Q: The target is the bacterial UPF0235 protein Deia_00987: MKINVKIFPCSKKQNLEILKDIFGNEVYEVRVISVPEDGKANRELIEILSKHFNTPKSNITIKSGLSSRAKVVEIIN

The starting antibody Fv, with heavy (HC) and light (LC) chains each numbered sequentially, is: VH: QVQLVQSGAEVKKPGASVKVSCKAFGYTFTDYGIHWVRQAPGQGLEWVGWIDPEDGKTNYAQKFQGRVTMTRDTSISTAYMELSRLRSDDTAVYYCARSSSDDPILDIWGQGTMVTVSS VL: DIQMTQSPSSVSASVGDRVTIACRASESIDNALNWYQQRPGKAPQLLIYAASYLKSGVPSRFSGSGSGTDFTLTINSLQPEDFATYYCQQDLDEPFTFGGGTKLEIK

This is the structural model for those sequences.
């Protein structure tokens, strides 16, 4: 399945919140502690999603938006 | 050394188009977003849009939608911005800038390209 | 669009002074605020990202603070090379808008 993610790097604590936009589409707002450098924030995002969906990290791929706050993530569950 | 090198200054008449190039050196071109920012003489910075060099996807500020096209050629590590139907208020320095790998912070900037639109 | 308002538009200061520059967002941007320095005739350079994180190589006399809508850039012990124009930028939502700039001039 594919999900829309908005990442918030440099947060004080980790958090995951599922919101809906005005069209009813889900957006996963994910707070990560890591700085957005050298892939650190993206790796922490994958860790948080791995725990949330109870699936190995290898089943989670950022399909678009590696260098953006708005990402499309694919989860093979 | 990581750098972005832009094409030279352009002088155009109203109604024409301009295409500015931005060549990347010293890093893996497809791993980082390329943003375009312009600055009219004596004015502030204005975000134009960005391109993801990996897949070529683009997002433009609404003000430029329909007049701007951003492309890239990954074989020569070069991004392009084309602005059509030029008018005098498009006179500006156009910068390309590289994002970080994880976020749209602009950590490396090109030297800028002056585009002058005059009749 | 998220509007970014900088104040003051210009400031005159002496070498050694402490200078603060304000940036206000029209809506909450969390910590998604970057600061850039532009010397005359040069491209902008990143100073601070995520409101308070110094870019590598930036002198420690630069600091940033704030979250939500109100942010500040502080320069402690102003140096001759700090005379430039400073811009804030939000990177939370597209278009990634800039503030109008603050020109820092030598008194």
């Amino acid at each position: 399945m594919k999900i829309n993610v908005k990442i918030f790097p440099c947060s004080k604590k980790q958090n995951l919140e599922i919101l809906k936009d005005i069209f009813g589409n889900e957006v996963y707002e994910v707070r990560v502690i890591s700085v957005p450098e050298d892939g650190k924030a993206n790796r922490e995002l994958i860790e948080i999603l791995s725990k949330h969906f109870n699936t190995p990290k290898s089943n989670i791929t950022i399909k678009s938006g590696l260098s953006s706050r708005a990402k499309v993530v694919e989860i093979i569950n | 050394q990581v750098q972005l090198v832009q094409s030279g200054a352009e002088v155009k008449k109203p109604g024409a188009s301009v295409k500015v190039s931005c060549k990347a050196f010293g890093y893996t071109f497809t791993d980082y977003g390329i943003h375009w920012v312009r600055q009219a003489p004596g004015q502030g910075l204005e975000w134009v849009g960005w391109i993801d060099p990996e897949d070529g996807k683009t997002n433009y500020a609404q003000k430029f939608q329909g007049r701007v096209t951003m492309t890239r050629d990954t074989s020569i590590s070069t991004a392009y911005m084309e602005l059509s139907r030029l008018r005098s208020d498009d006179t500006a320095v156009y910068y390309c800038a590289r994002s970080s790998s994880d976020d749209p912070i602009l950590d490396i900037w090109g030297q800028g390209t002056m585009v002058t639109v005059s009749s | 669009d998220i509007q970014m308002t900088q104040s003051p538009s210009s400031v005159s200061a002496s070498v050694g002074d402490r200078v603060t520059i304000a940036c206000r967002a029209s809506e909450s941007i969390d910590n998604a605020l970057n600061w850039y320095q532009q010397r005359p005739g040069k491209a902008p350079q990143l100073l601070i990202y995520a409101a308070s994180y110094l870019k590598s190589g930036v002198p420690s006399r630069f600091s940033g603070s704030g979250s939500g809508t109100d942010f500040t850039l502080t320069i402690n012990s102003l140096q001759p090379e700090d005379f430039a124009t400073y811009y804030c930028q939000q990177d939370l939502d597209e278009p990634f808008t800039f503030g109008g700039g603050t020109k820092l001039e030598i008194k």

A: All structures and changes in binding discussed here are predictions, not measurements.

Q: Before I put HC Ser100 to His on the order sheet, does it hurt binding?

A: Yes, predicted binding suffers badly. In CDR-H3, this serine hydrogen-bonds to the backbone of target Pro36. With histidine, the binder cannot be placed reliably, so the new contacts are unknown. A ring may be too large for a spot that suits a small hydroxyl.

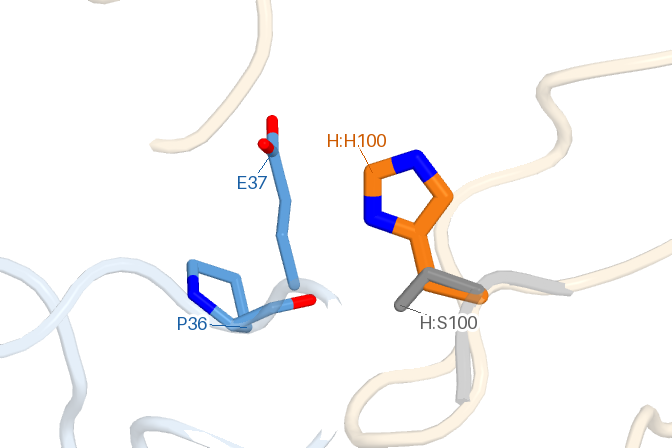
HC Ser100 to His beside target Pro36 and Glu37, with the old side chain gray, the new one orange and target residues blue. Each close-up shows one of several predicted models, with close polar atoms joined by dashes; the text follows the consensus of the predictions, so the two can differ.

Q: Does HC Asp102 to Thr make the binder stick better?

A: No, it makes predicted binding worse. This CDR-H3 aspartate hydrogen-bonds to the backbone of target Gly39, Lys40, Ala41 and Asn42, where a loop runs into a helix. The start of a helix exposes backbone NH groups that welcome a negative charge, which threonine lacks. That is a likely explanation, though this candidate's binding geometry is uncertain.

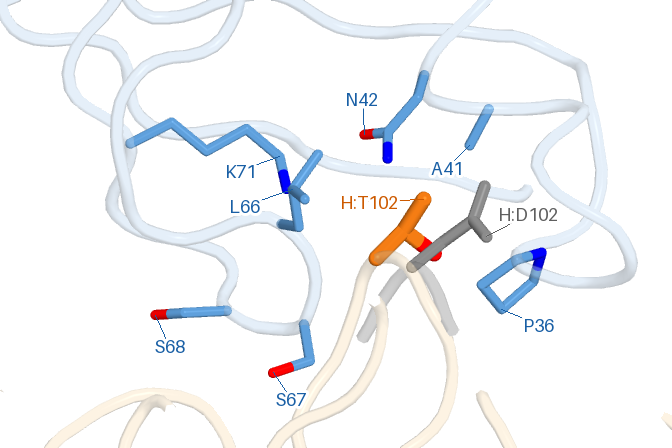
HC Asp102 to Thr, with target residues including Pro36, Ala41, Asn42 and Lys71.

Q: HC Tyr32 to His: keep or toss, binding-wise?

A: Keep; modelled binding improves, and this candidate becomes the baseline. The CDR-H1 tyrosine only grazes target Ser67, and the smaller histidine does the same, so the contacts do not explain the gain.

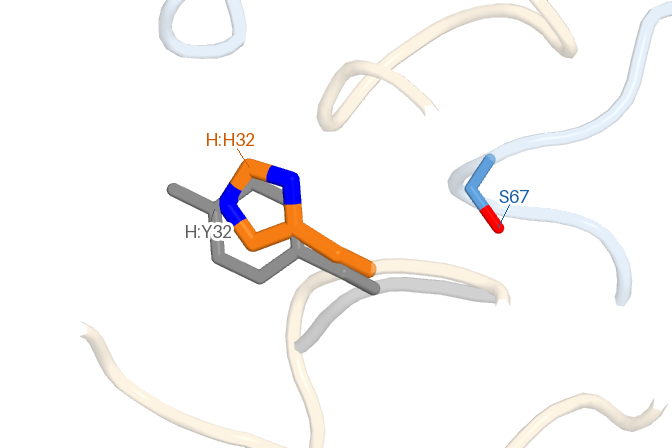
HC Tyr32 to His beside target Ser67.

Q: Hypothetically, would LC Tyr53 to His make binding worse or better?

A: Worse, by prediction. The CDR-L2 tyrosine rests against target Cys10 and Val35, while histidine reaches only Cys10. Elsewhere, target Arg69 gains contact with LC Ala32 but loses its hydrogen bond to the LC Asp91 backbone. The larger ring probably covers the nonpolar patch better.

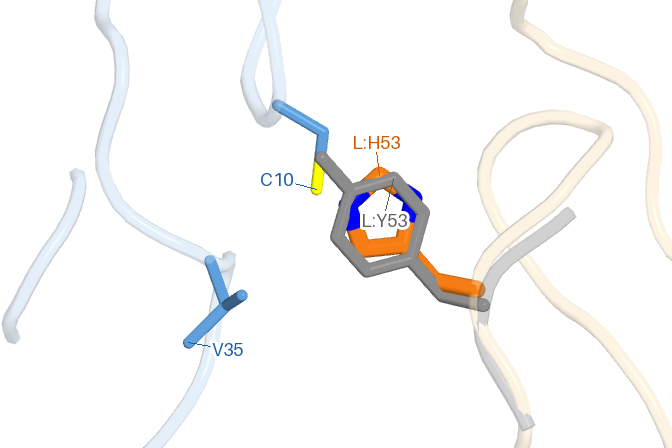
LC Tyr53 to His beside target Cys10 and Val35.

Q: Explain what LC Leu92 to Tyr does to binding.

A: It is predicted to impair binding. Either residue at this CDR-L3 position lies against target Lys6 and Phe8 and hydrogen-bonds to that lysine through its own backbone. The bulkier ring adds no new contact, and the reason for the decline is not evident.

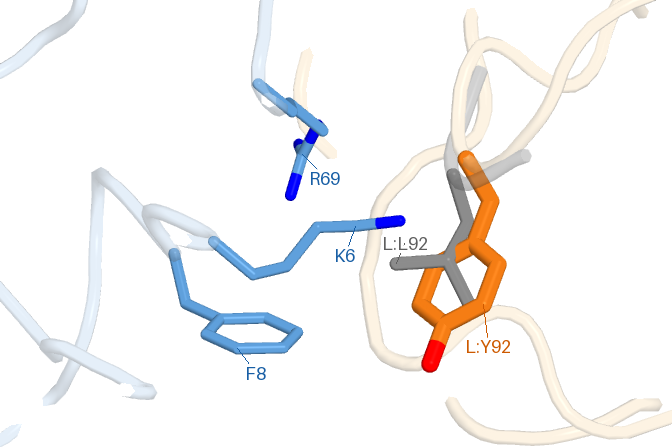
LC Leu92 to Tyr with target Lys6, Phe8 and Arg69.

Q: Before I order HC Asp102 to Ile, does it hurt binding?

A: Yes, computed binding suffers severely, and no dependable bound arrangement emerges. Isoleucine's side chain cannot replace any of the aspartate's hydrogen bonds to the target backbone from Gly39 to Asn42. Threonine at least offers a hydroxyl, which may be why it costs less.

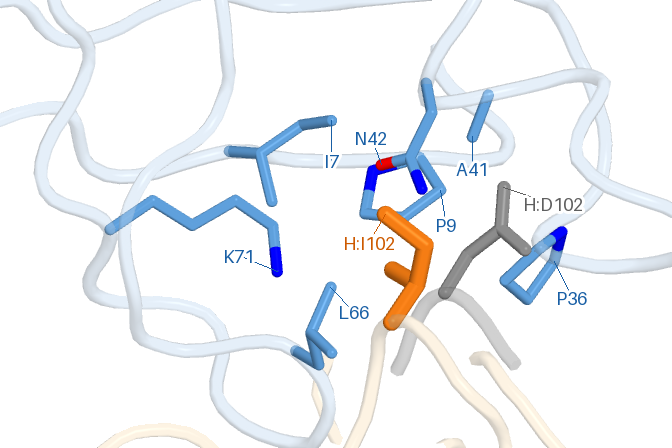
HC Asp102 to Ile, with target residues including Pro36, Ala41, Asn42 and Lys71.

Q: Does HC Glu54 to Lys help the binder stick to the target?

A: Yes, it improves predicted binding and joins HC His32 in the baseline. The CDR-H2 glutamate has no lasting contact with the target, whereas lysine brushes target Leu66. Its long hydrocarbon stem may suit the leucine, and the charge reversal may matter too, but so light a contact leaves the cause uncertain.

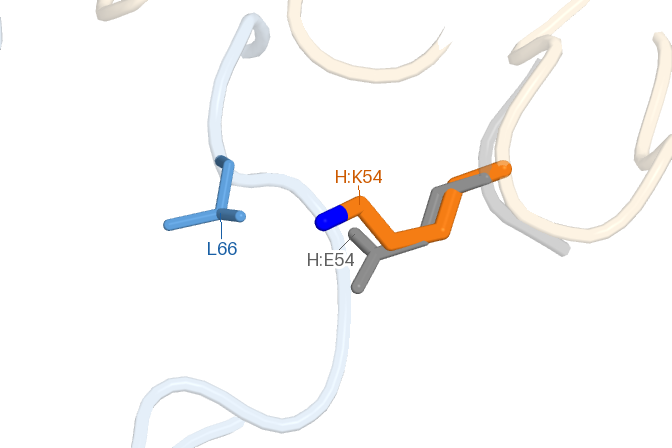
HC Glu54 to Lys beside target Leu66.

Q: LC Leu92 to Tyr on this new baseline: keep or toss?

A: Toss; modelled binding worsens again. Contacts with target Lys6 and Phe8 persist, and HC Ser99 gains a hydrogen bond to target Ser67. However, hydrogen bonds disappear between LC Asn31 and the target Cys10 backbone, and between the LC Asp91 backbone and target Arg69. Since the earlier tyrosine candidate declines without those losses, they are unlikely to be the whole explanation.

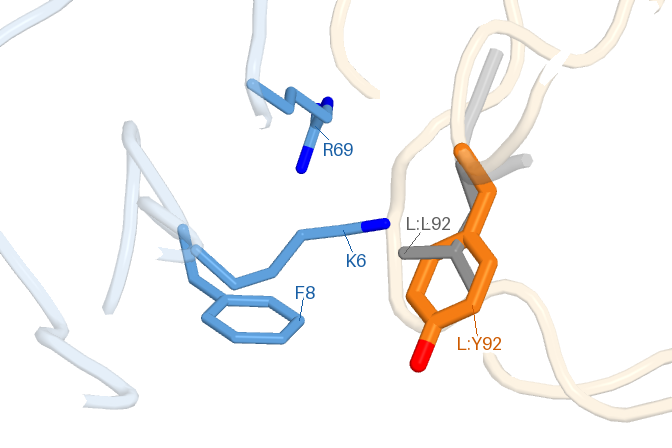
LC Leu92 to Tyr with target Lys6, Phe8 and Arg69.

Q: Would LC Ala50 to Ile make this a worse binder or a better one?

A: Worse, as modelled. The CDR-L2 alanine sits against target Cys10, and isoleucine extends to target Pro9 and Pro36 as well. But LC Tyr49 loses its contact with that Pro36, and LC Asn31 trades its hydrogen bond to the target Cys10 backbone for one to target Arg69. Packing around the arginine also shifts. The added bulk seems to gain contacts at its neighbours' expense.

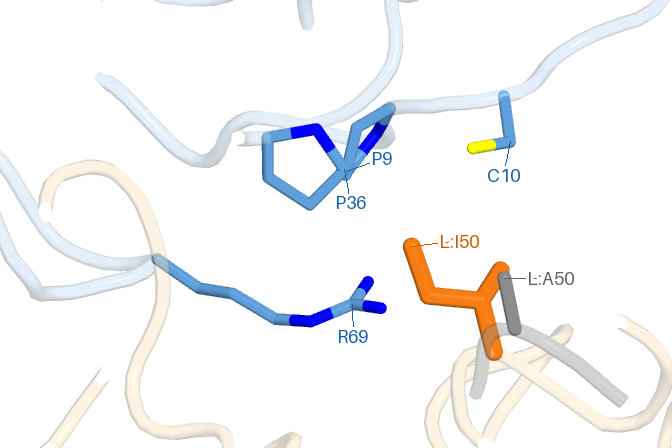
LC Ala50 to Ile among target Pro9, Cys10, Pro36 and Arg69.

Q: Before HC Gly33 to Ala goes on the order sheet, does it hurt binding?

A: Yes, binding is expected to suffer. The CDR-H1 backbone here still hydrogen-bonds to target Ser67, which also gains a bond with HC Ser99. Yet HC Trp50 comes away from target Ser68, and LC Asn31 loses its bond to the target Cys10 backbone. Even a methyl group may alter how the target sits across the two chains.

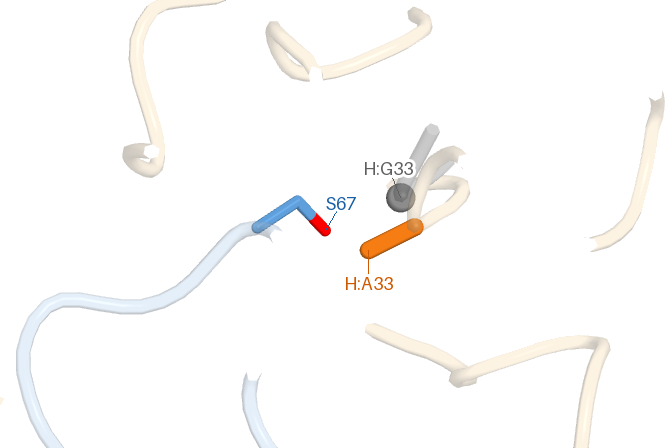
HC Gly33 to Ala beside target Ser67.

Q: Does LC Ala32 to Gln give the binder a better hold?

A: No, predicted binding becomes much worse. The CDR-L1 alanine hardly reaches target Arg69, while glutamine presses against it and hydrogen-bonds to it. The arginine now packs with HC Pro104 instead of HC Asp103, and the LC Leu92 backbone loses its bond to target Lys6. Crowding around the arginine plausibly outweighs the new hydrogen bond.

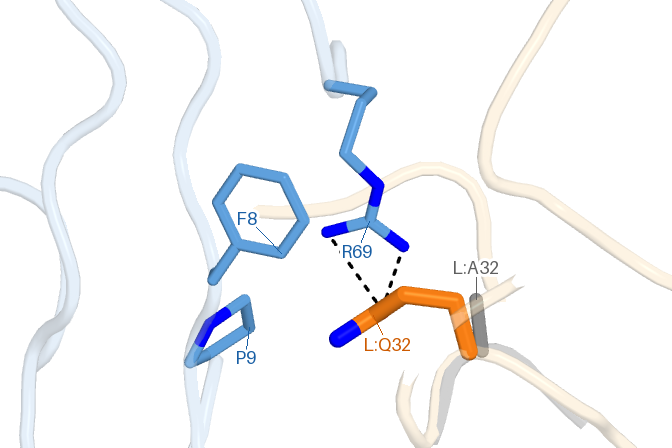
LC Ala32 to Gln with target Phe8, Pro9 and Arg69.

Q: HC Asp103 to Gly: keep or toss?

A: Keep; computed binding improves, and the mutation enters the baseline. The CDR-H3 aspartate lies against target Pro36 and Arg69 and forms a salt bridge with the arginine. Glycine gives that up, only skimming target Pro36 and Leu66 through Ser68.

Its neighbours adjust. HC Asp102 gains contact with target Glu37 and a hydrogen bond to that residue's backbone, while losing its bond to target Lys71. HC Pro104 moves from target Ser68 to Arg69. Glycine's flexibility may let the loop settle better, and the salt bridge may be dispensable because LC Asp91 also pairs with the arginine.

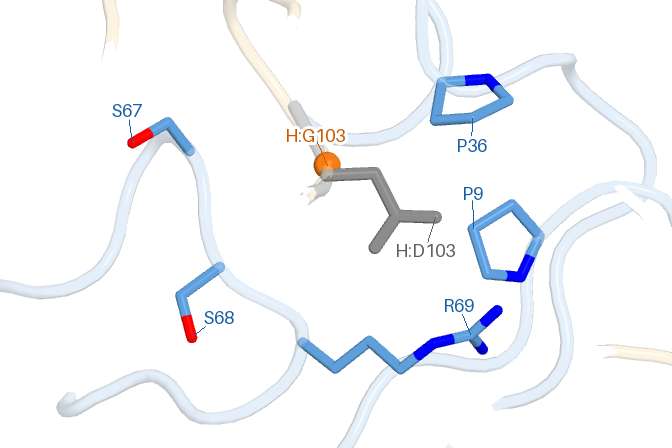
HC Asp103 to Gly among target Pro9, Pro36, Ser67, Ser68 and Arg69.

Q: Hypothetically, is binding worse or better with LC Asp91 to Glu?

A: Worse, according to the prediction. Both acids at this CDR-L3 position form a salt bridge with target Arg69 and hydrogen-bond to it through their backbone. HC Pro104 also regains contact with target Ser68. No lost contact accounts for the result, though the longer side chain might fit less comfortably.

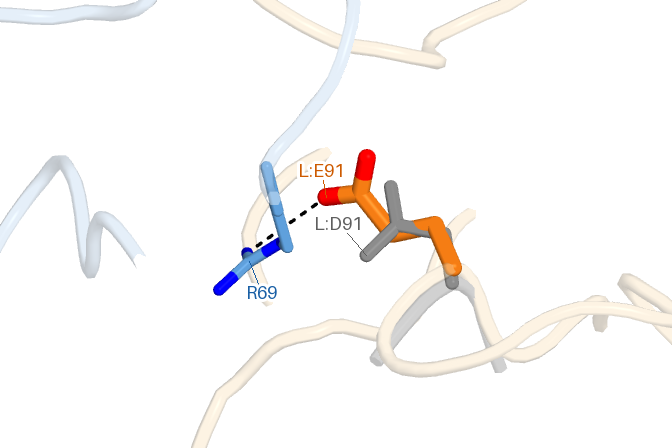
LC Asp91 to Glu beside target Arg69.

Q: Explain what HC Ser99 to Arg does to binding.

A: It greatly impairs modelled binding. The CDR-H3 serine has only a glancing contact with target Ser67. Arginine stretches along target Leu66, Ser67 and Ser68, hydrogen-bonding to that loop's backbone, and HC Gly33, His35 and Trp50 rearrange their contacts there. It also brings a positive charge close to target Lys71, while HC Ser101 loses its bonds to the backbone of target Asp38 and Gly39. Repulsion and disturbance of CDR-H3 probably cost more than the new contacts return.

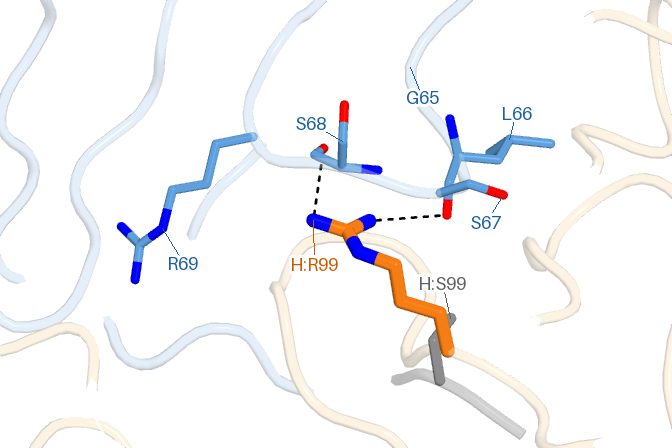
HC Ser99 to Arg along the target loop from Gly65 to Arg69.

Q: Before I order HC Ile105 to Ala, does it hurt binding?

A: Yes, predicted binding falls sharply. The CDR-H3 isoleucine makes only faint contact with target Pro36 and Glu37, and alanine makes none consistently. LC Tyr49 loses contact with target Val35, although HC Ser99 gains a hydrogen bond to target Ser67. Such modest changes hardly explain so large a drop; the isoleucine may brace the binder's own loops.

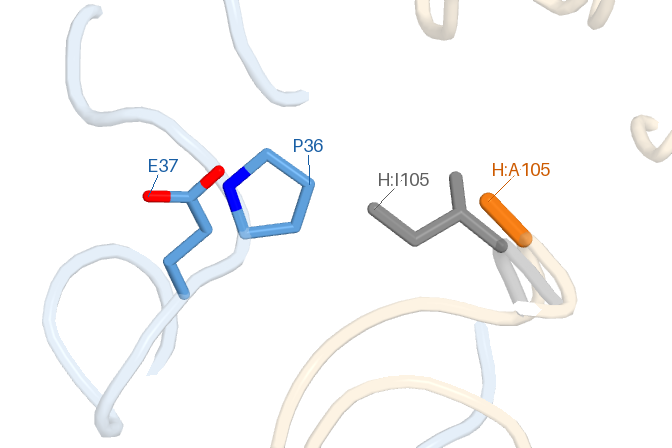
HC Ile105 to Ala with target Pro36 and Glu37.

Q: Does HC Ser101 to Phe make the binder stick better?

A: No, it makes computed binding worse. The CDR-H3 serine hydrogen-bonds to the backbone of target Asp38 and Gly39, whereas phenylalanine merely leans on those residues. A new bond from HC Ser99 to target Ser67 does not make up the difference. This stretch of backbone appears to prefer a polar partner to a nonpolar cover.

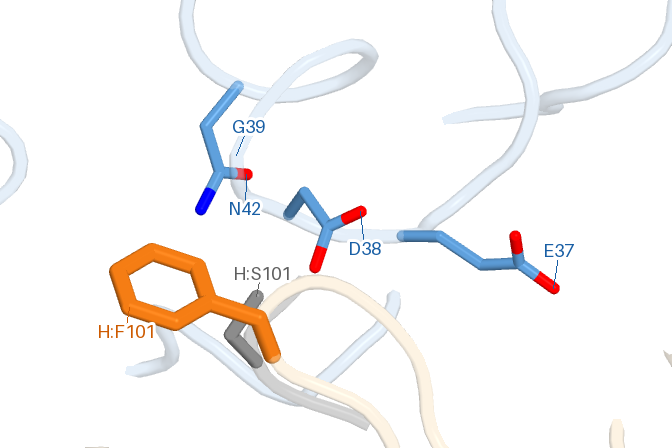
HC Ser101 to Phe with target Glu37, Asp38, Gly39 and Asn42.

Q: LC Ala50 to Trp: keep or toss, binding-wise?

A: Toss; predicted binding worsens greatly. Alanine tucks against target Cys10, but with tryptophan the complex is too uncertain to assign contacts. Together with the isoleucine candidate, this suggests a tight space where the penalty grows with side-chain size.

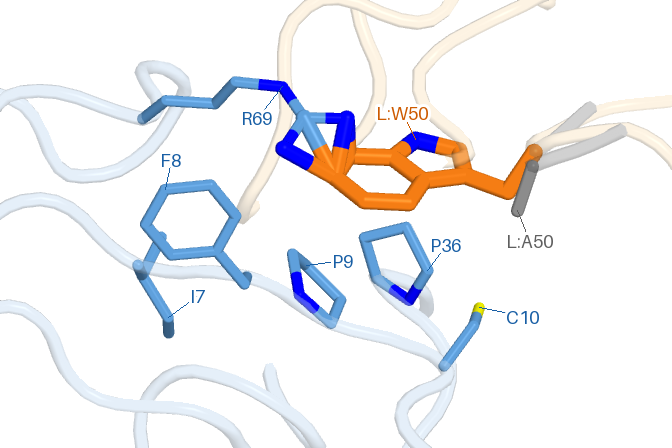
LC Ala50 to Trp, with target residues including Phe8, Pro9, Cys10 and Pro36.

Q: Which design comes out best overall?

A: The one carrying HC Tyr32 to His, HC Glu54 to Lys and HC Asp103 to Gly, with LC unchanged. It is predicted to bind far better than the starting design, and its interface is modelled with confidence. Its sequence is: VH: QVQLVQSGAEVKKPGASVKVSCKAFGYTFTDHGIHWVRQAPGQGLEWVGWIDPKDGKTNYAQKFQGRVTMTRDTSISTAYMELSRLRSDDTAVYYCARSSSDGPILDIWGQGTMVTVSS VL: DIQMTQSPSSVSASVGDRVTIACRASESIDNALNWYQQRPGKAPQLLIYAASYLKSGVPSRFSGSGSGTDFTLTINSLQPEDFATYYCQQDLDEPFTFGGGTKLEIK

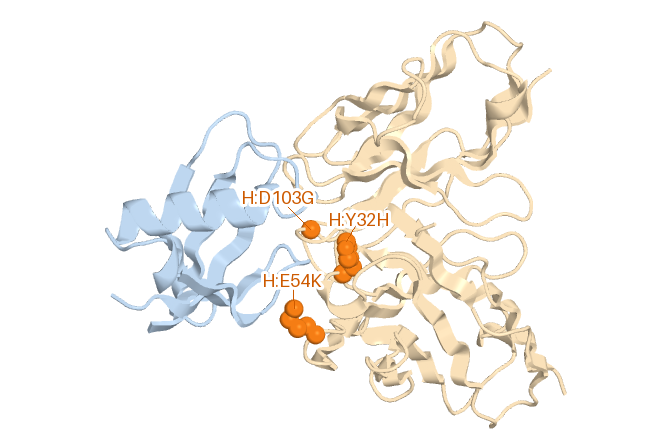
The whole final complex, with the target pale blue, the binder pale orange and the side chains that differ from the start as orange spheres.

Q: What does this target want from a binder?

A: The predictions favor small polar side chains in CDR-H3 that hydrogen-bond to the target backbone between Pro36 and Asn42: serines at HC 100 and 101, and aspartate at HC 102, by the start of the helix. Next to them, they favor glycine over aspartate at HC 103 and a substantial hydrophobic residue, isoleucine, at HC 105. Facing target Leu66 through Ser68, they favor HC His32 and Lys54, with HC Gly33 and Ser99 left small.

On LC, they favor the short acid Asp91 paired with target Arg69, the aromatic Tyr53 over target Cys10 and Val35, and the aliphatic Leu92 against target Lys6 and Phe8. LC Asp30 and Asp93 form modelled salt bridges with target Arg31 and Lys6 respectively, though no candidate tests them.

The predictions disfavor added bulk at LC Ala32, LC Ala50 and HC Gly33, a long positive side chain near target Lys71, and nonpolar replacements for the side chains that bond to the target backbone. Extra contacts alone are a poor guide here, since several mutations gain them while disturbing their neighbours, and predicted binding falls.